Researcher: The target is the TNase-like domain of Staphylococcal nuclease domain-containing protein 1 from Drosophila melanogaster.

Target sequence: LRTEAIVEFVASGSRLRIFVPKDSCLVTFLLAGISCPRSSRPALNGVPAQEGEPFGDEALTFTRERVLQRDVSVHIDTTDKAGSSVIGWLWTDSGANLSVALVEEGLAEVHFSAEKSEYYRQLKIAEDRAKAAKKNIWTN

Starting minibinder: GEEKIVKELLKIIKELESIIAKLLAINLKKIIMSGDVSEENLKAARSIIRNIKRALKQKKVPKKTTKRIMKLANEAYEEFKSLAN

The predicted pose of the binder on its target:
Amino acid sequence: LRTEAIVEFVASGSRLRIFVPKDSCLVTFLLAGISCPRSSRPALNGVPAQEGEPFGDEALTFTRERVLQRDVSVHIDTTDKAGSSVIGWLWTDSGANLSVALVEEGLAEVHFSAEKSEYYRQLKIAEDRAKAAKKNIWTN
Amino acid sequence: GEEKIVKELLKIIKELESIIAKLLAINLKKIIMSGDVSEENLKAARSIIRNIKRALKQKKVPKKTTKRIMKLANEAYEEFKSLAN
């Protein structure tokens, strides 16, 4: 299901809050097909600060710079089992597939769930390029 | 049975043209049609039903229609749960 959305918040490289004007809904959106390192989290409301995984904050910054408060196109595949999040693909206002862009920069890995998607080949090519260039996650 | 109820629910939601509510109803149907009355599936079905209500309220679906949808969803859940004996 394809629709336009506005990105209102970026929680990690692959986890967003989007507003879908057609539905008048604010929902959590998870990028399909990839695994991003977890970003750090500040201390808040009695919960201590959490240290992120290597490159988690870089992935967050990468996504935030490209999509925050911008109009984006999304293809929503499904929800998570509890119905709390939608899972799908996102194209930036310049037309880039965000999952592919993250993988190309070595800020996400291809997840096995991508194997059935029409974007799997693009993701694997991007991942191979990132590995060959030793970008970010692939530095060592 | 519960299968007939959830099919009627999906028909009504499809007419609302809500992307989010439609996806949620499809996933609820999948759980109910599975016949697998596990604790995990019962919890997931309850959560989906809460999220359907939220989506309908955000889309400002008329109160009468929302009540009908929620009645069908809850009835389908209770009949599904009853299969566990």

Modeller: All structures and binding effects discussed here are computed predictions, not measurements.

Researcher: How does I19R+K59P alter the binder's interaction with the target?

Modeller: The predicted interaction is greatly diminished, so the start remains the running best. Binder R19 gains a salt bridge with target D23, but P59 loses lysine's hydrogen bond to the target K22 backbone, and binder S18 and I20 lose theirs to D23. Those losses may outweigh the new charge pair.

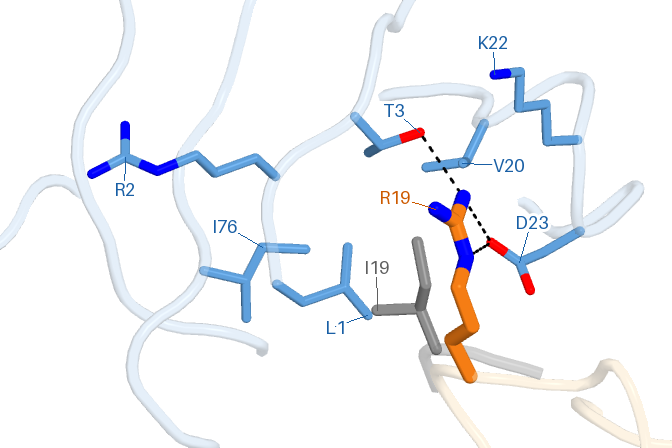
I19R, with the old side chain gray, the new one orange, and target residues including L1, T3 and D23 blue. Each close-up shows one of several predicted models, with close polar atoms joined by dashes; only those that persist from model to model count as bonds in the text.

Researcher: What happens to binding with I19H?

Modeller: It is predicted to rise slightly, making this the running best. Histidine keeps the contact with target L1 and the backbone hydrogen bond to target D23, though it packs less extensively. Elsewhere, binder I48 gains packing and a backbone hydrogen bond with target A82, perhaps offsetting contacts lost by binder S18 and L23.

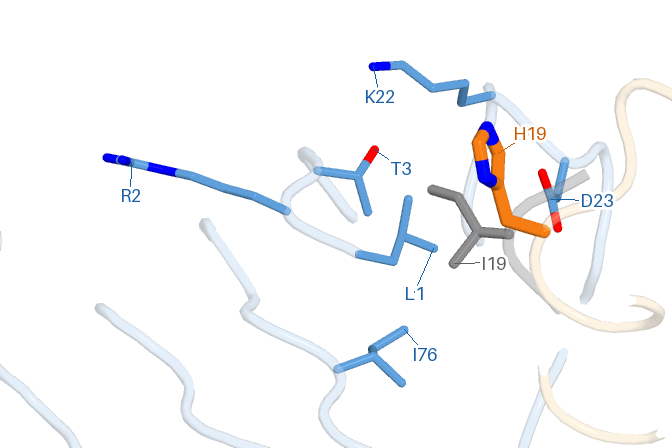
I19H beside target L1, T3, K22 and D23.

Researcher: Tighter or looser binding after A44R+Q58R+N74D+E79K?

Modeller: Looser, by prediction, and the binder shifts. Its R58 pairs with target E8, but its R44 brings positive charge near target K81, which loses its salt bridge to binder E40. Repulsion is a plausible cause, though not isolated here. Binder positions 74 and 79 make no lasting contact.

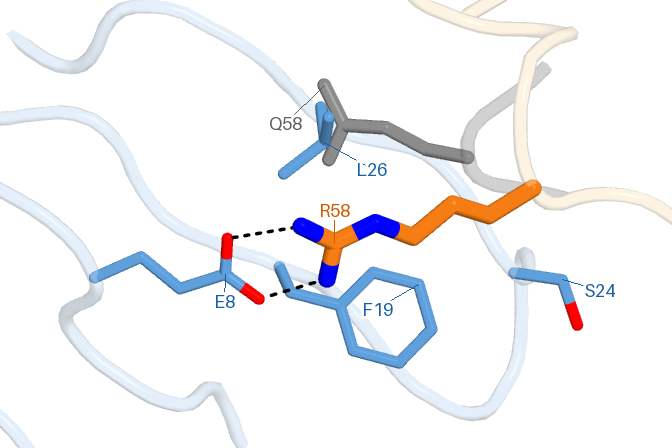
Q58R near target E8, F19 and L26, with the old binder overlaid on the new pose.

Researcher: Is I31A+A44W neutral as far as binding goes?

Modeller: No, it is predicted to be very detrimental. Both binder positions previously lay by target K81, with A44 resting against it. Tryptophan may crowd that spot, but the variant cannot be placed reliably enough to tell.

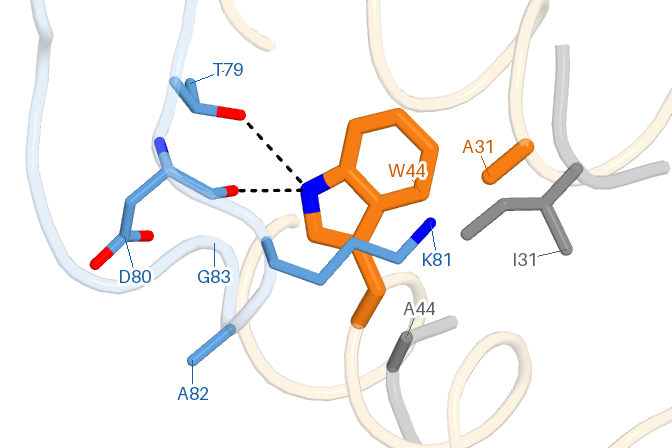
I31A+A44W beside target D80, K81 and A82.

Researcher: Were the binder to carry I20R, how would it fare against the running best?

Modeller: Far worse in the prediction, with no dependable binding position. Binder I20 sits against target D23 and C25. Although arginine could in principle pair with aspartate, this site seems to prefer a compact, nonpolar side chain.

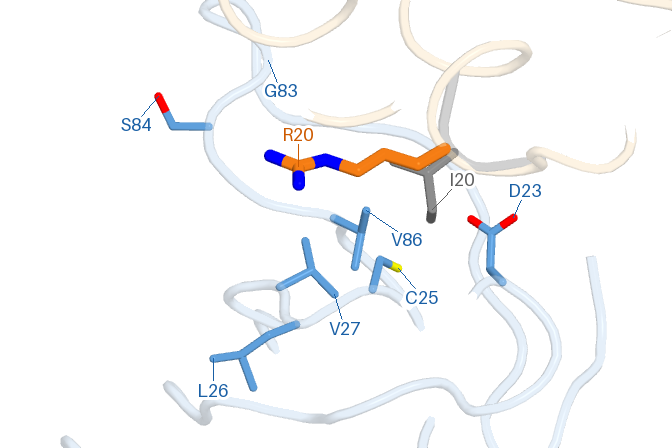
I20R near target D23, C25 and V27.

Researcher: What does A44I do to the interaction?

Modeller: It diminishes the modelled interaction. Isoleucine only grazes target K81 and A82, while binder E40 and N41 lose their salt bridge and hydrogen bond to K81. Branched, nonpolar bulk appears to disturb the polar contacts around that lysine.

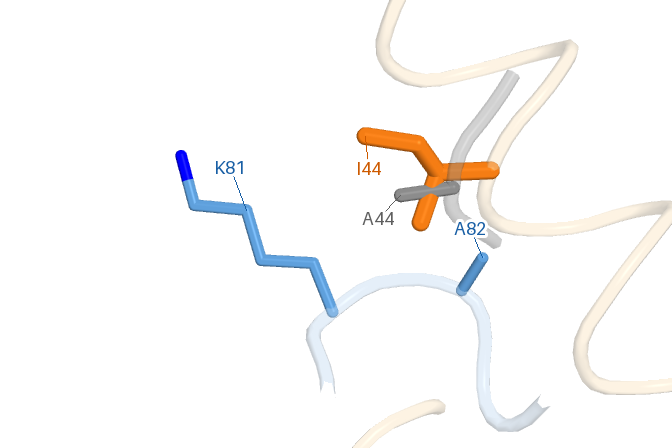
A44I beside target K81 and A82.

Researcher: What happens to binding in the H19I+N74K variant?

Modeller: It is expected to stay put, so the running best keeps H19. Isoleucine restores packing against target T3 and D23, but binder I48 no longer rests on target A82. Binder position 74 still has no stable contact. The trade looks roughly even.

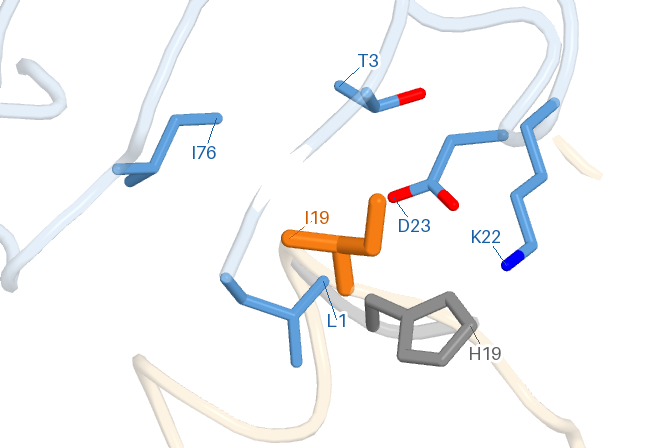
H19I near target L1, T3 and D23.

Researcher: Tighter or looser after I20Y+L24N+N27Y+S47L?

Modeller: Predicted to be much looser. The replaced residues touched target D23 and C25, along with T78, T79, A82 and G83, so both main target patches are affected at once. With no trustworthy new arrangement, no single change can be blamed.

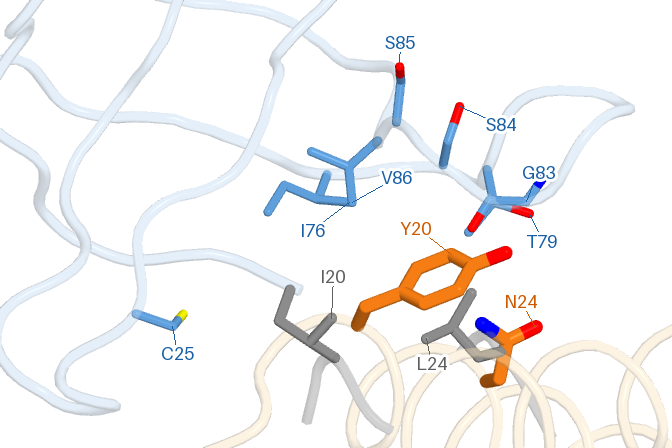
I20Y+L24N near target C25, T79 and G83.

Researcher: Is S47L+N51K neutral for binding?

Modeller: No, the computed effect is strongly detrimental, and the binder's placement becomes uncertain. Binder S47 and N51 had hydrogen-bonded to the target backbone at A82, with N51 also reaching target G83. Leucine's side chain cannot do that, and lysine may be too long.

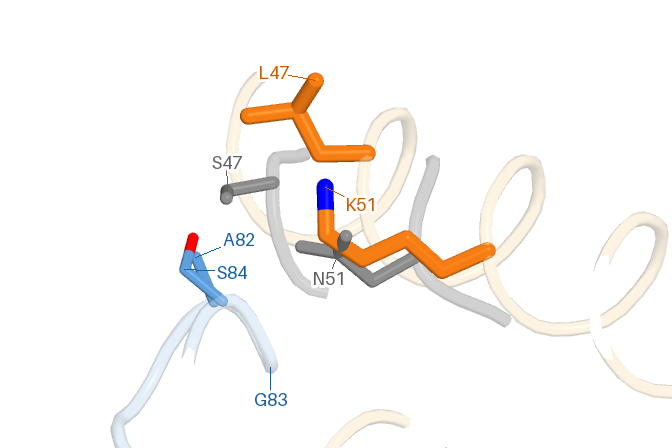
S47L+N51K beside target A82, G83 and S84.

Researcher: How would a binder with I20H+I48S+Q58T+K59R compare with the running best?

Modeller: It is predicted to fare far worse. The changes replace binder I20 and I48, which pack against target C25 and A82 respectively, and two residues that hydrogen-bond to the target backbone at L26 and K22. The new pose is too doubtful to explain the drop.

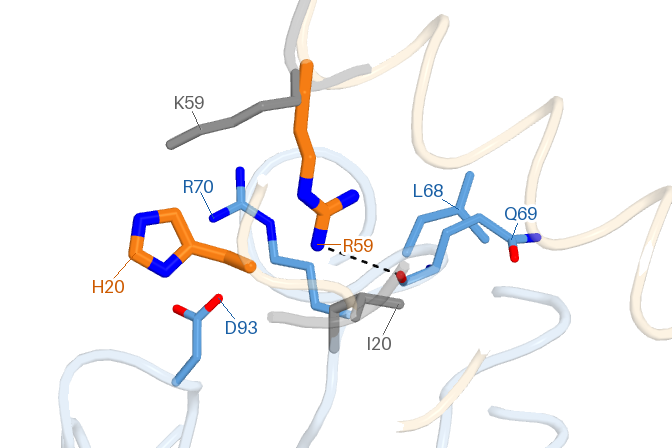
I20H+K59R with target L68, Q69, R70 and D93, the old binder overlaid on the new pose.

Researcher: How does L24N+A44Y+Q58T+K59Y alter the interaction?

Modeller: It is sharply diminished in the prediction, leaving no credible pose. Tyrosine at binder position 44 may crowd target K81, but the other changes also replace residues touching target G83, C25 and D23, so the cause stays open.

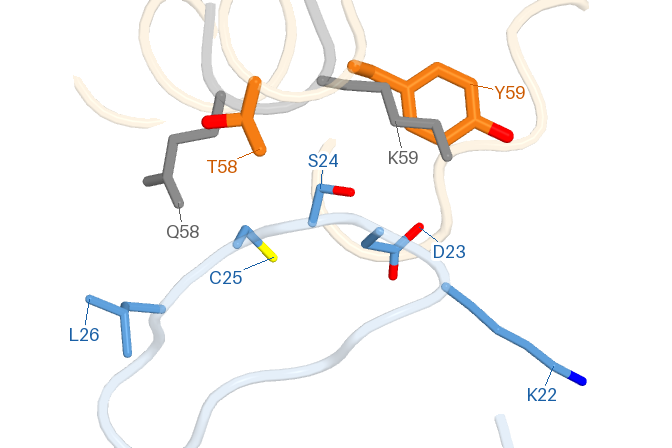
Q58T+K59Y near target K22, D23, C25 and L26.

Researcher: Where does binding go with A44W+K59Q?

Modeller: Predicted binding goes far down. Binder W44 lies against target K81 and A82, yet binder E40 and N41 lose their bonds to K81, as with A44I. Binder Q59 also lacks lysine's hydrogen bond to the target K22 backbone. Extra packing seems a poor substitute for these polar contacts.

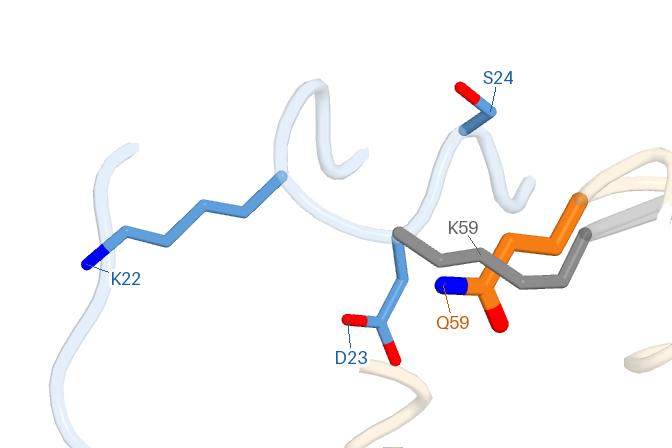
K59Q beside target K22, D23 and S24.

Researcher: Tighter or looser after A44D?

Modeller: Tighter, as modelled, and A44D joins I19H in the running best. Aspartate packs against target K81 and A82 and adds a salt bridge to K81, while binder E40 and N41 keep their bonds. A short, acidic side chain apparently complements the lysine without displacing its other partners.

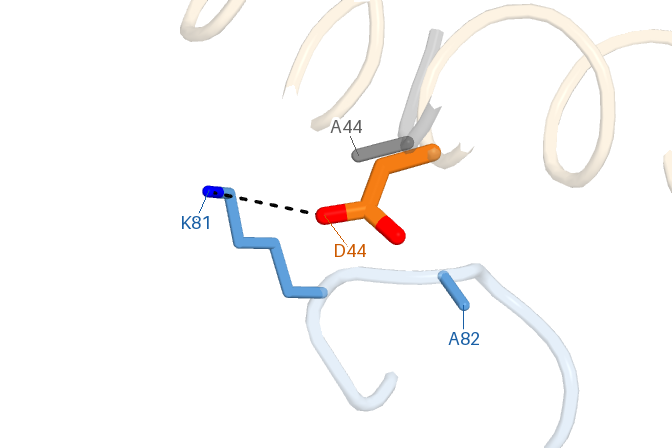
A44D beside target K81 and A82.

Researcher: Is L24Q+N27Q+I48L+T66V a neutral set of changes?

Modeller: No, it is predicted to be beneficial, and all four carry forward. Binder Q24 trades packing for a hydrogen bond to the target G83 backbone. Binder Q27 gives up hydrogen bonds to target T78 and T79 to lie against K81, and binder L48 extends its packing from target A82 to G83. Binder V66 makes no steady contact. A closer fit around this target loop may explain the gain, but the credit cannot be divided.

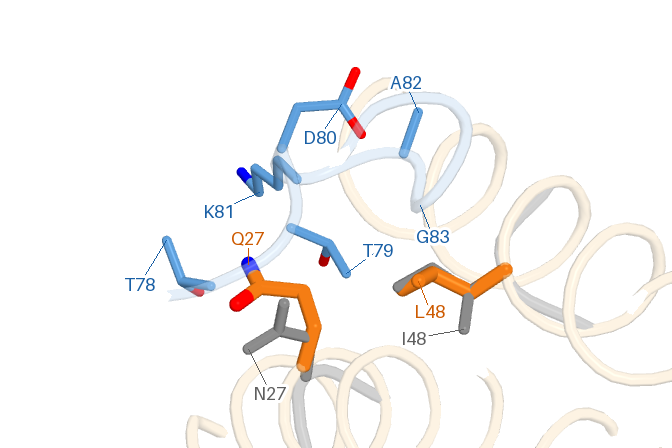
N27Q+I48L near target T79, K81, A82 and G83.

Researcher: Were the binder to carry S18Y+S47M, how would it fare?

Modeller: Far worse than the running best, according to the prediction. Binder Y18 leans on target D23, while binder H19 loses its hydrogen bonds to that residue. Binder M47 still touches target A82 but lacks serine's bond to its backbone. Either loss could matter.

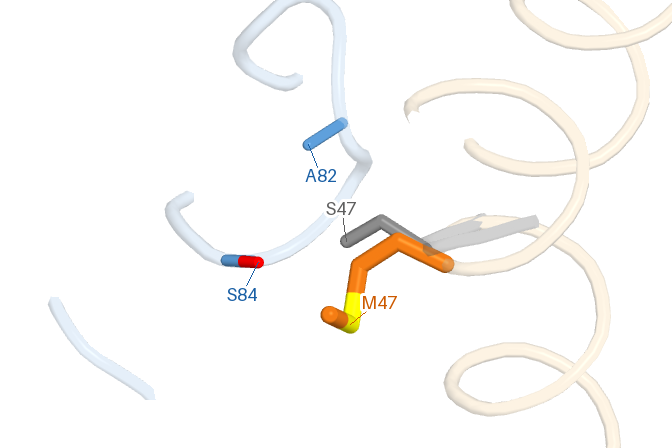
S47M beside target A82 and S84.

Researcher: How does H19L+Q24L affect the interaction?

Modeller: The computed interaction is slightly diminished, so neither change is kept. Both leucines pack against the target, but side-chain hydrogen bonds to target D23 and the G83 backbone disappear. A new salt bridge from binder K59 to D23 may soften the loss.

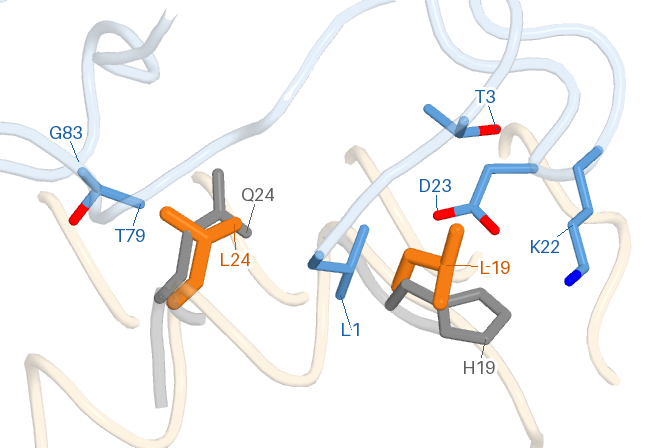
H19L+Q24L near target L1, D23, T79 and G83.

Researcher: What happens to binding with E17G+T65A?

Modeller: It is expected to go up slightly, and both changes enter the running best. Binder loop position 17 only brushes target D23 before and after, and binder position 65 has no persistent contact. The contacts do not explain the gain.

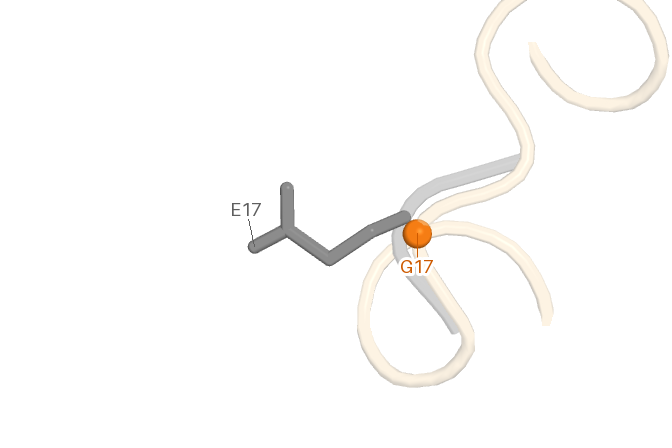
E17G, with no target residue close enough to draw.

Researcher: Tighter or looser after H19I+Q27N+D44A+L48I?

Modeller: Much looser in the prediction, with no reliable pose. Removing binder D44's salt bridge to target K81 probably contributes. However, all four changes restore residues of the starting design, which did have a defined interface, so their effect may depend on the surrounding sequence.

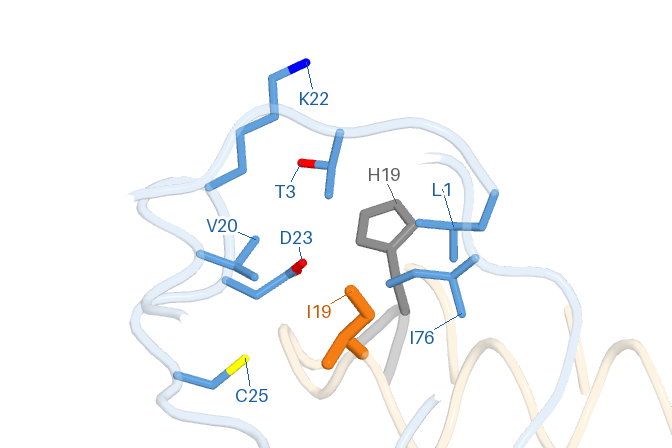
H19I near target L1, T3, K22 and D23.

Researcher: Is E78N neutral as far as binding goes?

Modeller: Yes, it is predicted to be about neutral, and the running best keeps E78. Neither side chain steadily touches the target. Elsewhere, binder Q27 gains hydrogen bonds to the target backbone at T79 and D80, while binder I31, E40 and N41 lose contacts with target K81. Losing those is evidently not always costly, perhaps because the new bonds compensate.

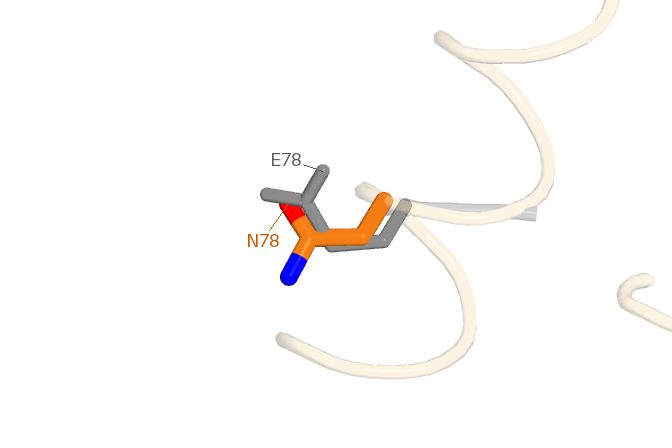
E78N, with no target residue near enough to show.

Researcher: Which design is best overall?

Modeller: The one carrying E17G+I19H+L24Q+N27Q+A44D+I48L+T65A+T66V. It is predicted to bind far better than the start, with a confidently modelled interface.

Its sequence: GEEKIVKELLKIIKELGSHIAKLQAIQLKKIIMSGDVSEENLKDARSLIRNIKRALKQKKVPKKAVKRIMKLANEAYEEFKSLAN

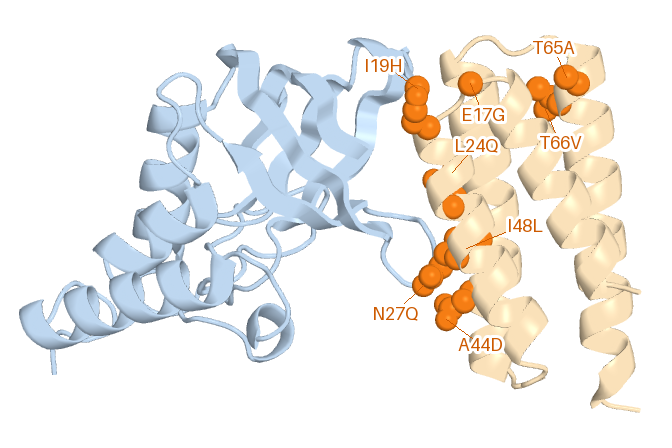
The final complex, with the target pale blue, the binder pale orange and side chains that differ from the start as orange spheres.

Researcher: What does this target want from a binder?

Modeller: The predictions favor holding two target patches. At the target's K81 to G83 loop, they favor a short acid at binder position 44, the clearest gain from a single change, with binder E40 and N41 also engaging K81. Small polar residues at binder 47 and 51 hydrogen-bond to the loop's backbone. Binder Q24, Q27 and L48 add a hydrogen bond and packing, though they gained only as part of a group.

At the target's K22 to L26 stretch, they favor nonpolar isoleucine at binder 20 and, narrowly, histidine at 19, with binder Q58 and K59 reaching the target backbone.

They argue against arginine at binder 20 and isoleucine at 44. Less directly, since those changes came in combinations, they also argue against aromatic or positive residues at binder 44, and against replacing the backbone-binding side chains at 47, 51, 58 and 59.